# Nanobody changes at the surface of a DUF7000 protein

The target was a DUF7000 family protein from Thomasclavelia spiroformis. Its binding site comprised strands rich in aromatic residues, together with neighbouring loops and helices.

Target sequence: MSCTGNISFGYLDYTYFSFFNTFLRDQKLRFGVVLNHRKMQIELWLMGQNANVQKKYLEILKNSKWNSDRNKMPRYSVLEVVLENQIDFNNKKRMIENIITQALSLSQEIQQYLKRVE

Starting nanobody (VHH) sequence: QVQLVESGGGLVQPGGSLRLSCAASGSDFDFSDMGWYRQAPGKQRELVAHIIPNGLTNYADSVKGRFTISRDNAKNTVYLQMNSLKPEDTAVYYCNESQGYPFDSSVPLLPPKTSWGQGTQVTVSS

This is the structural model for those sequences.
Amino acid sequence: MSCTGNISFGYLDYTYFSFFNTFLRDQKLRFGVVLNHRKMQIELWLMGQNANVQKKYLEILKNSKWNSDRNKMPRYSVLEVVLENQIDFNNKKRMIENIITQALSLSQEIQQYLKRVE
Amino acid sequence: QVQLVESGGGLVQPGGSLRLSCAASGSDFDFSDMGWYRQAPGKQRELVAHIIPNGLTNYADSVKGRFTISRDNAKNTVYLQMNSLKPEDTAVYYCNESQGYPFDSSVPLLPPKTSWGQGTQVTVSS
């Protein structure tokens, strides 16, 4: 059963796919690839499992290059990065491949940052 | 092995309210994305509402403002409060649990494993 193949996402504010590995799960974290329907852009979010994890990782990440310019804390994420701000409906396959490549590369960089922080 | 048990369905008049419950067992509920889907006869199953572990919710446009999804992680239970019910809300309502896409660094993402309840009938009859 495929959730994306059999479900209409046109009725939601966000279309969302989460992913994780063992390191992330042990830290009670996950990434999400988020289609923001209001802005028509695709974003990578890092998310804590609960409020305590959110608070912890917002503090850890507050001076990181991804968060240093924030004047407001995100409600449902500890980090948000725009992956694609112009959705190309004529080249979906190439756009999806680029988004996956960027998301995996960014996730490695972010995980390396988290592992360096005691 | 994940088991999902829905309850709270029934027959109600238009404008009435129902609260659906879904009790989960055998899952890491605190990590799980939970959702309510519905399927009317002759129609495809559609997402109604979705909630992830940190509380972010999404709703189908047809139910916004009338339905509220919530979760109680201490009870491993997700709820759907349905207010201002309409005949068009008549369907079997299914609870869904998903844990997202596991990945190993350099391989493509695999589809997530999902679990479904048996469903609970909601009938809104004038």
């Amino acid at each position: 059963m495929s959730c994306t193949g059999n479900i209409s996402f046109g009725y939601l504010d966000y279309t969302y796919f989460s992913f994780f590995n063992t390191f992330l799960r042990d830290q009670k974290l996950r990434f999400g690839v988020v289609l923001n329907h209001r802005k028509m852009q695709i974003e990578l979010w890092l998310m804590g499992q609960n409020a305590n994890v959110q608070k912890k990782y917002l503090e850890i990440l507050k001076n990181s290059k991804w968060n240093s310019d924030r004047n407001k804390m995100p409600r449902y994420s500890v980090l948000e990065v725009v992956l694609e701000n112009q959705i190309d409906f004529n080249n979906k396959k190439r756009m999806i491949e680029n988004i996956i490549t960027q998301a995996l590369s960014l996730s490695q960089e972010i995980q390396q940052y988290l592992k360096r922080v005691e | 092995q994940v088991q999902l048990v829905e309850s709270g369905g029934g027959l109600v008049q238009p404008g009435g309210s129902l609260r659906l419950s879904c009790a989960a067992s055998g899952s890491d509920f605190d990590f799980s994305d939970m959702g309510w889907y519905r399927q009317a006869p002759g129609k495809q199953r559609e997402l109604v509402a979705h909630i992830i572990p940190n509380g972010l919710t999404n709703y189908a446009d047809s139910v916004k403002g009338r339905f509220t999804i919530s979760r109680d992680n201490a009870k491993n239970t997700v709820y759907l409060q349905m207010n201002s019910l309409k005949p068009e809300d008549t369907a079997v309502y299914y609870c869904n649990e998903s844990q997202g896409y596991p990945f190993d660094s350099s391989v493509p993402l695999l589809p997530p494993k999902t679990s479904w309840g048996q469903g609970t009938q909601v009938t809104v009859s004038s």

All structures and outcomes were computed, so they describe predicted interface quality and were never tested experimentally. Residues are numbered sequentially along each chain, without an antibody scheme.

In the starting model, the binder's CDR1 formed salt bridges with target R25 and R30, CDR2 lay against target Y16 and Y76, and CDR3 ran along the target strand from F17 to F20. Each mutant was compared with the parent sequence, meaning the best design up to that point.

## I52T and S105R

Binder I52 in CDR2 rested against target Y16, while S105 in CDR3 only grazed target Q108. The mutant scored about level with the parent sequence, which was retained. T52 kept the tyrosine contact and R105 made fuller contact with target Q108, but the framework lost interactions with target Y11 and L12. A smaller branched residue appeared tolerable at position 52.

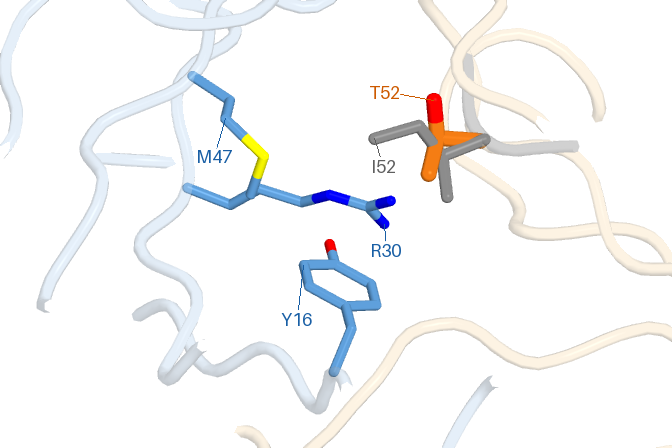
I52T, with the old side chain in gray, the new one in orange and target Y16, R30 and M47 in blue. Each close-up shows one of several predicted models, with close polar atoms joined by dashes; the text counts only contacts that most of the models share.

## L56V and P102W

Binder L56 touched target Y76, and P102 touched target F20. Changing both gave a score below the parent sequence. V56 kept its partner and W102 additionally reached target N21 and T22, yet binder P53 and N54 lost their hold on target Q49. The wider CDR3 contact may not have compensated for a loosened CDR2.

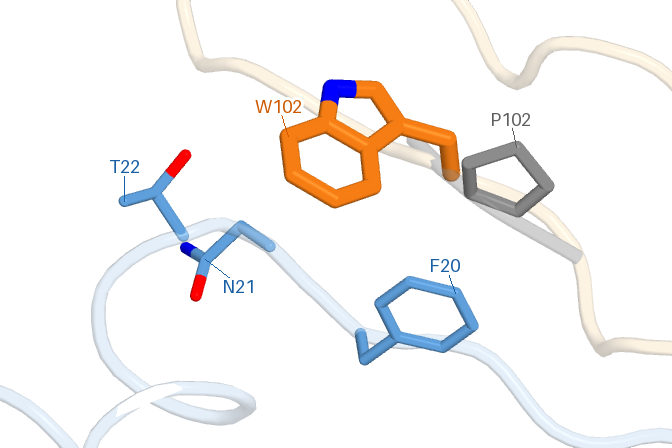
P102W beside target F20, N21 and T22.

## L56N and P102L

The same binder positions, facing target Y76 and F20, next received asparagine and leucine. This mutant scored below the parent sequence. N56 hydrogen-bonded to target Y14 and L102 reached target N21, but binder D30 and N54 lost hydrogen bonds to target Q49. Leucine may have suited the aromatic surroundings of position 56 better than a polar residue, although neither change was isolated.

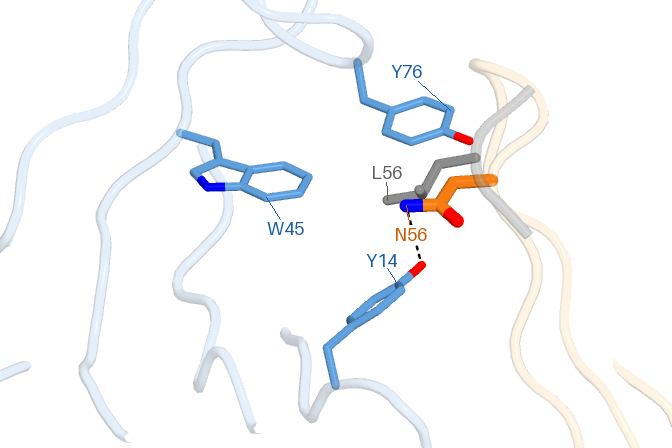
L56N among target Y14, W45 and Y76.

## F31Y and L56E

In CDR1, binder F31 lay against target F20 and R25 and made a backbone hydrogen bond to target R30; binder L56 met target Y76. The score fell far below that of the parent sequence. No reliable binding arrangement emerged, so contacts could not be assessed. One possible cause was the cost of placing a charged glutamate among aromatic rings.

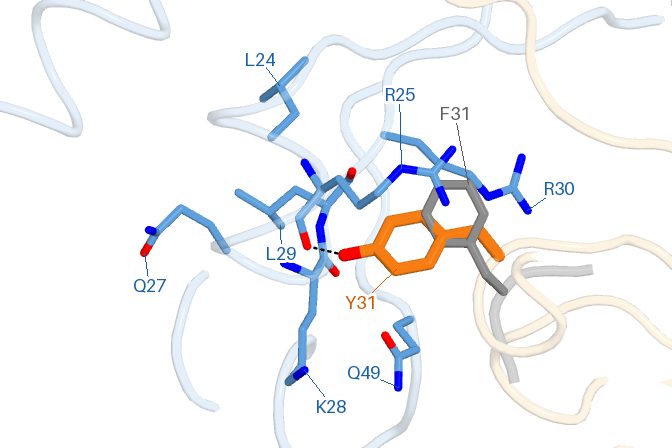
F31Y with nearby target residues, including R25, L29 and R30.

## N54G and G100A

Binder N54 hydrogen-bonded to the backbone of target Q49 and Y76, whereas G100 scarcely met target S18 and F20. This pair scored far below the parent sequence, and the nanobody could not be placed with confidence. Glycine may have made CDR2 too flexible, or alanine may have disturbed CDR3, but there were no contacts to decide between them.

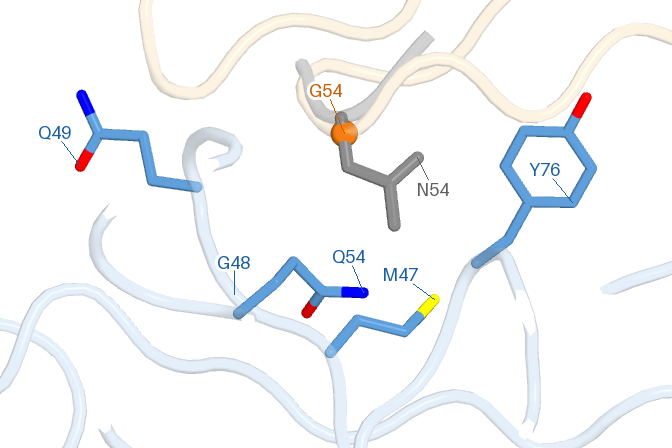
N54G near target M47, G48, Q49 and Y76.

## G100P and P102L

Both changes lay in CDR3, where G100 brushed target S18 and F20 and P102 rested on target F20. The mutant scored above the parent sequence and replaced it.

P100 fitted against target S18, F19, F20 and R30, while L102 simply kept the existing contact. The nanobody shifted, giving up framework contacts with target I7 and L12, as binder H50 gained a hydrogen bond to target Y16 and binder I52 reached target M47. Proline plausibly filled a gap and stiffened the loop, though its effect was not separated from that of leucine.

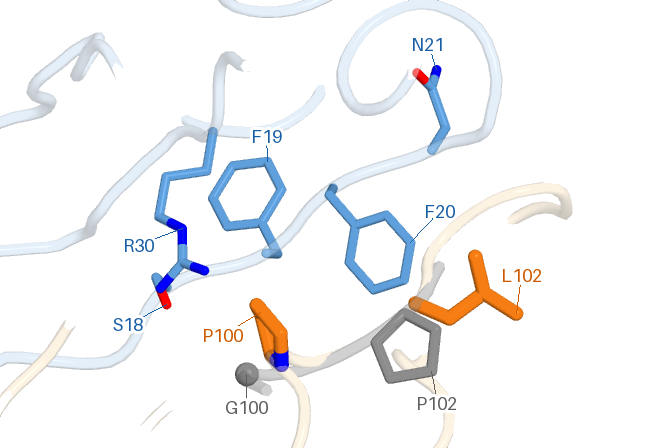
G100P and P102L along target S18, F19, F20, N21 and R30.

## P100G and Y101F

Binder P100, seated against target S18 to F20 and R30, was returned to glycine. Its neighbour Y101, which touched target F17 and F19 and paired with the backbone of target S18 and F20, became phenylalanine. The result scored below the parent sequence. F101 preserved all those interactions, whereas G100 made only marginal contact. This pointed to the lost proline, although the tyrosine hydroxyl could also have mattered.

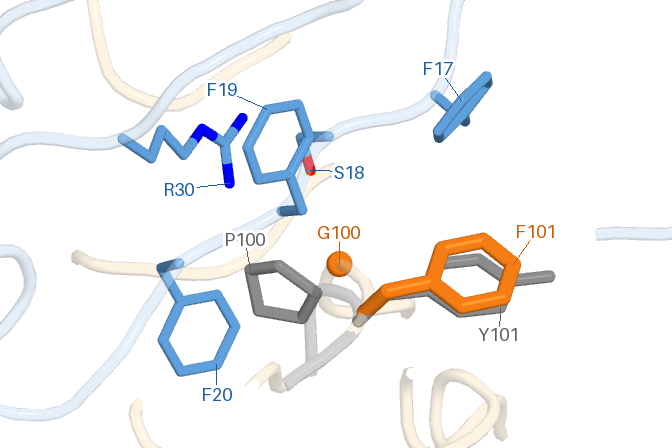
Y101F and P100G beside target F17, S18, F19, F20 and R30.

## I52W and V107F

Binder I52 sat against target Y16 and M47, and V107 had no persistent partner. With aromatic residues at both positions, the mutant scored far below the parent sequence. W52 kept both contacts and added a hydrogen bond to target Y16, but binder L56 lost that tyrosine, and F107 remained unengaged. Crowding around target Y16 was a possible cause, though the contacts hardly explained so large a drop.

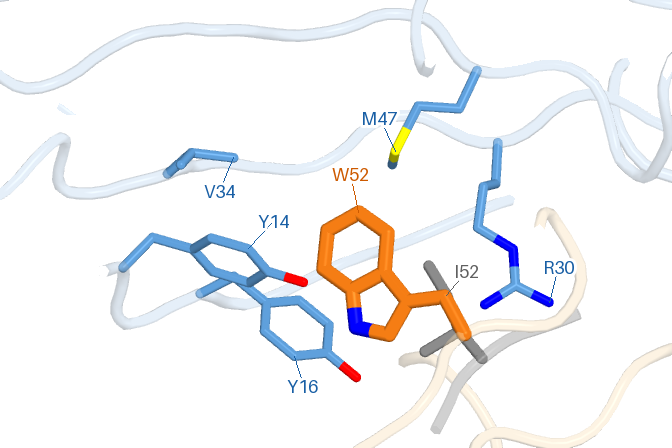
I52W among target Y14, Y16, R30, V34 and M47.

## F31Y and F103Y

Two binder phenylalanines gained hydroxyl groups: F31, against target F20 and R25, and F103, against target F19, F20, N21, L24 and L104. The mutant came in below the parent sequence. Y31 kept its contacts and added a hydrogen bond to the backbone of target L29. Y103 retained its backbone pairing, but its ring held only target L104. The hydroxyl probably suited this largely nonpolar patch poorly. The accommodation of Y31 also cast suspicion on L56E in the earlier pair.

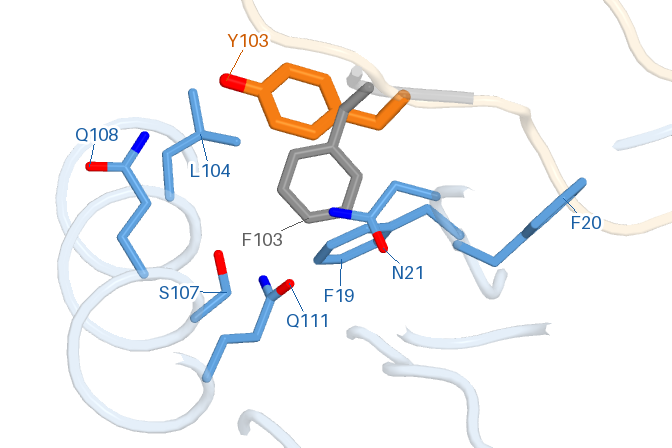
F103Y with surrounding target residues, including F19, F20, N21 and L104.

## T57Y and F103V

Binder T57 lightly touched target Y14 and Y16, while F103 occupied the patch around target F19 and L104. Scoring above the parent sequence, this mutant took its place. V103 touched fewer residues but kept target F19 and L104 and the backbone bond to target F20. Y57 only skimmed target Y14, Y16 and Y76. The contacts did not explain the gain, although a compact nonpolar residue may have fitted position 103 more easily.

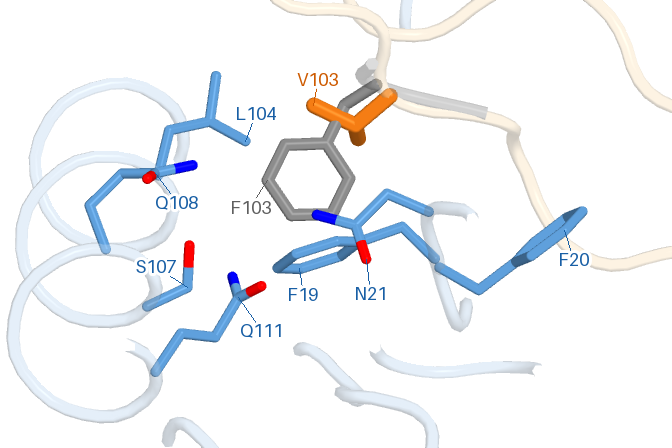
F103V with surrounding target residues, including F19, F20 and L104.

## Y57L and N58Y

Binder Y57 lay at the fringe of the target's tyrosine cluster, and N58 touched target Y16 while hydrogen-bonding to the backbone of target Y14. These changes put the score below that of the parent sequence. L57 found target Y11, but Y58 lost the hydrogen bond and made only glancing contacts. The short amide of asparagine seemed better suited to reaching the target backbone.

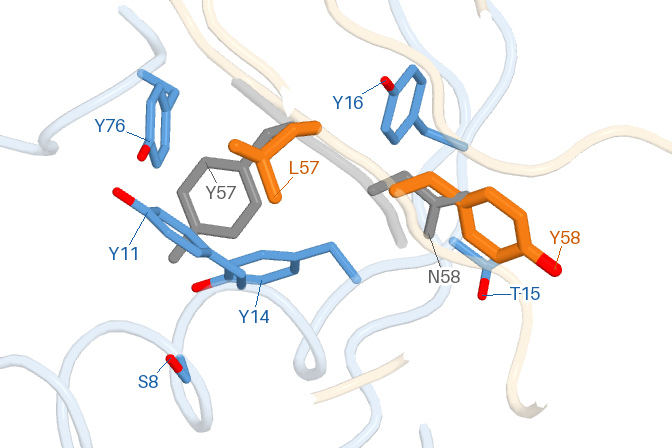
N58Y and Y57L near target Y11, Y14, T15 and Y16.

## I52Y and Q99E

Binder I52 contacted target Y16 and M47, and Q99 made slight contact with target R25. The mutant scored far below the parent sequence. Y52 lost target M47, binder H50 lost its interactions with target Y16, and binder L56 parted from target Y14. E99 formed no salt bridge with the nearby arginine. As with tryptophan, a large ring at position 52 probably disrupted neighbouring CDR2 contacts.

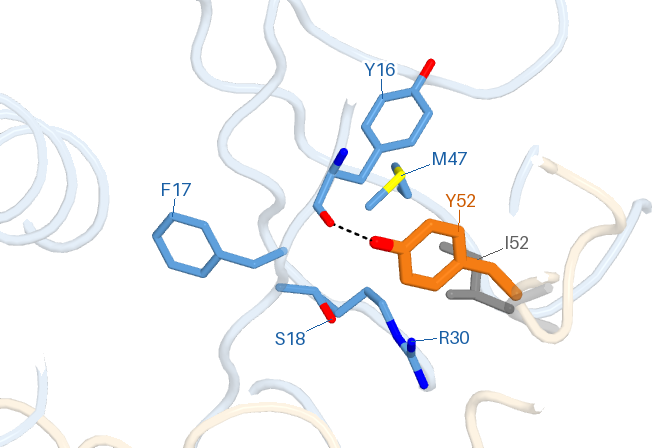
I52Y among target Y16, F17, S18, R30 and M47.

## L102P and P108E

Binder L102, resting on target F20, reverted to proline, and P108, which had no stable contact, became glutamate. The pair scored above the parent sequence, and both changes were carried forward. P102 touched the same phenylalanine, while E108 merely brushed target L104. Such similar contacts left the improvement unexplained; an effect on the shape of CDR3 was possible.

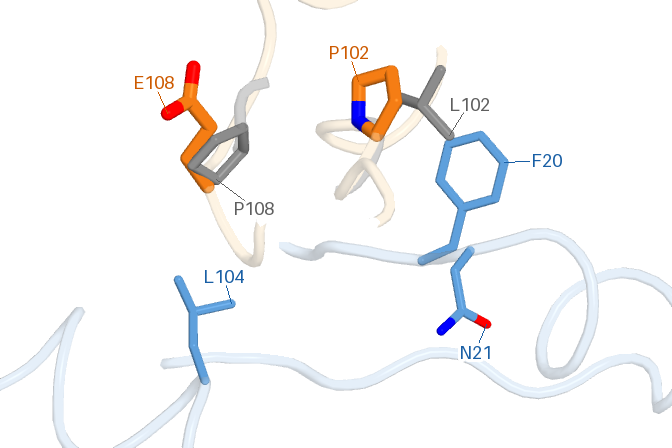
L102P and P108E with target F20, N21 and L104.

## I51L and V107S

Binder I51 grazed target Y16, and V107 by now lay against target L104. Their replacement scored below the parent sequence. L51 had no lasting target contact, and S107 only skimmed target L104 and Q108. Serine likely weakened a hydrophobic contact with the helix, although L51 could also have altered the base of CDR2.

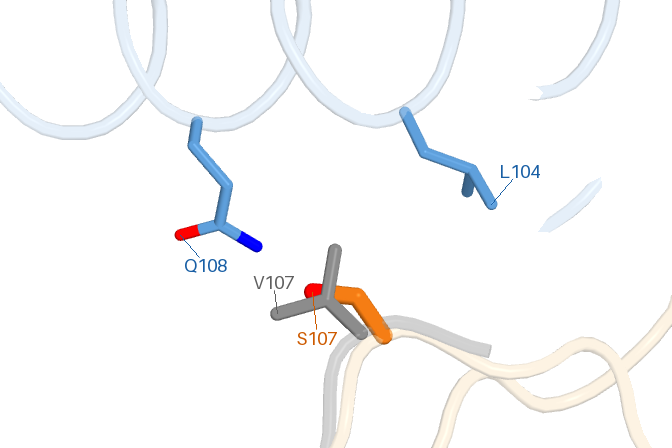
V107S beside target L104 and Q108.

## N54T and Y101W

Binder N54 hydrogen-bonded to the backbone of target Y76, and Y101 lay over target F17 and F19. The score dropped below that of the parent sequence. T54 exchanged the hydrogen bond for contact with target M47. W101 kept the same partners and backbone bonds, while binder P100 lost target R30. Either lost interaction might have contributed, and the larger ring brought no evident compensation.

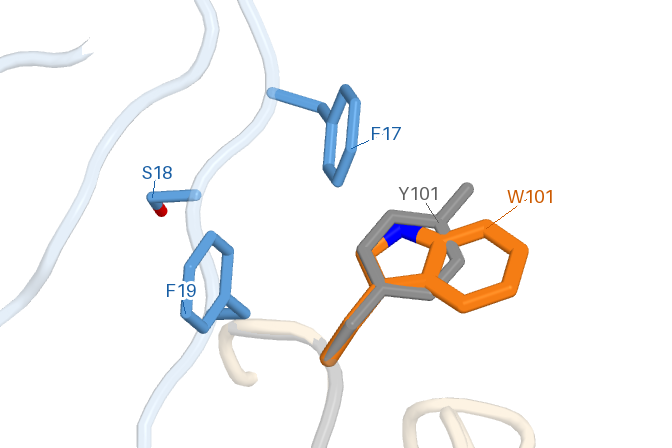
Y101W along target F17, S18 and F19.

## I52P and Y101P

Prolines replaced binder I52, which touched target Y16 and M47, and Y101, which paired with the backbone of target S18 and F20. This mutant scored far below the parent sequence and yielded no dependable model of the complex. Proline lacks a backbone amide hydrogen, so it probably broke the strand pairing at position 101. It may also have distorted CDR2 at position 52.

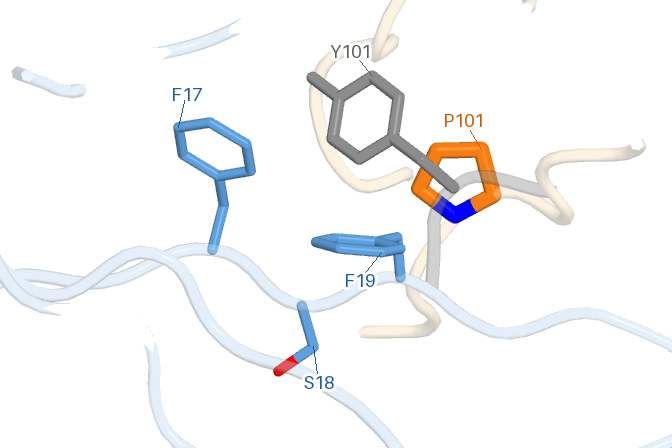
Y101P next to target F17, S18 and F19.

## Y57V and P102L

Binder Y57 made faint contact with target Y14, Y16 and Y76, and P102 sat on target F20. Together, the changes scored below the parent sequence. V57 had no consistent partner, L102 kept its contact, and the nanobody shifted so that its L109 met target C3. The contacts offered no clear cause. Leucine at position 102 had featured in an improvement only alongside G100P, suggesting that proline had driven that earlier gain.

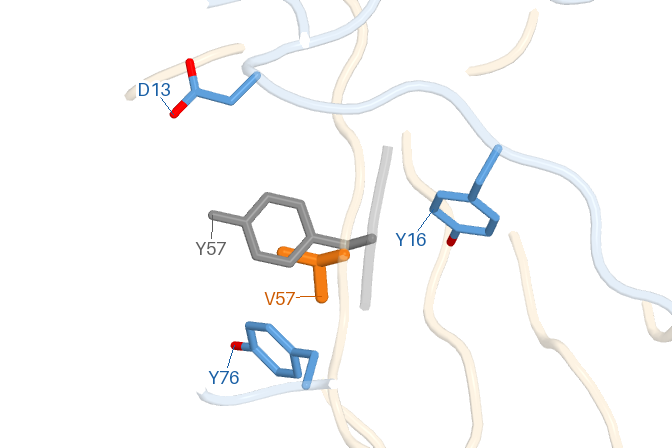
Y57V near target D13, Y16 and Y76.

## I52V and N54I

Binder I52 lay against target Y16 and M47, and N54 bonded to the backbone of target Y76. The mutant scored roughly even with the parent sequence and was not adopted. V52 kept only the tyrosine contact, while I54 traded the hydrogen bond for contacts with target N50, Q54 and Y76. Binder P53 gained target Q49, and binder P100 lost target R30. The gains and losses apparently balanced.

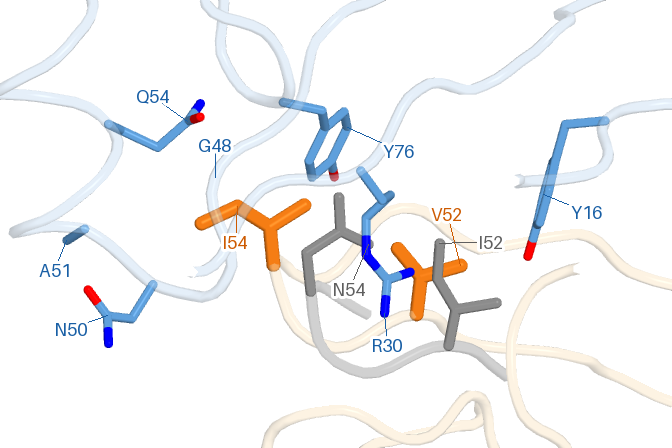
N54I and I52V with target residues including Y16, N50, Q54 and Y76.

## The combined changes: T57Y, G100P, F103V and P108E

The best design overall was the mutant made by L102P and P108E. It scored far above the starting nanobody, and its interface was predicted with confidence. Because position 102 had returned to proline, it differed from the start by T57Y, G100P, F103V and P108E.

Final sequence: QVQLVESGGGLVQPGGSLRLSCAASGSDFDFSDMGWYRQAPGKQRELVAHIIPNGLYNYADSVKGRFTISRDNAKNTVYLQMNSLKPEDTAVYYCNESQPYPVDSSVELLPPKTSWGQGTQVTVSS

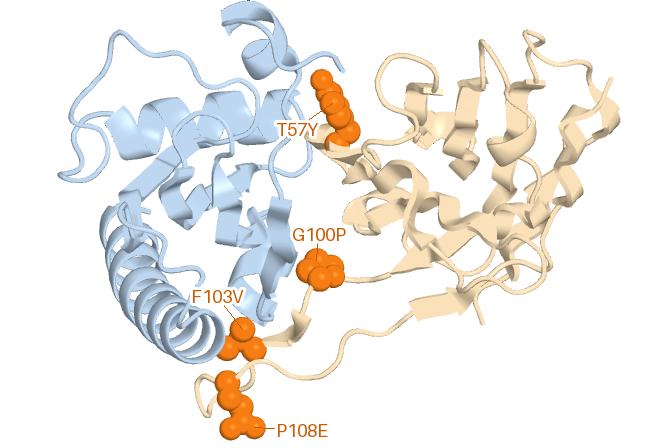
The final complex, with the target in pale blue, the binder in pale orange and side chains that differ from the start as orange spheres.

## What the predictions favored

The predictions favored a CDR3 that paired with the backbone of target S18 and F20 through binder positions 101 and 103. The preferred side chains were proline at 100 and 102, tyrosine at 101 and a compact nonpolar valine at 103. Hydrophobic binder residues V107 and L109 extended this surface to target L104 and I100, respectively.

In CDR2, the target's aromatic cluster was best matched by a modest branched residue at 52, leucine at 56, and hydrogen bonds from H50 and N58. Position 54 held asparagine, although isoleucine scored comparably alongside I52V. In CDR1, F31 lay against target F20 and R25, while D28 and D33, never varied, formed salt bridges with target R25 and R30. Binder Y57 and E108 accompanied improvements without a clear interface role.

Since changes always came in pairs, the cautions remain inferences. The predictions disfavored large rings at binder position 52, shorter or polar residues at 56, loss of the amide at 58, hydroxyl groups at 103 and 107, and proline at 101, where the backbone paired with the target strand.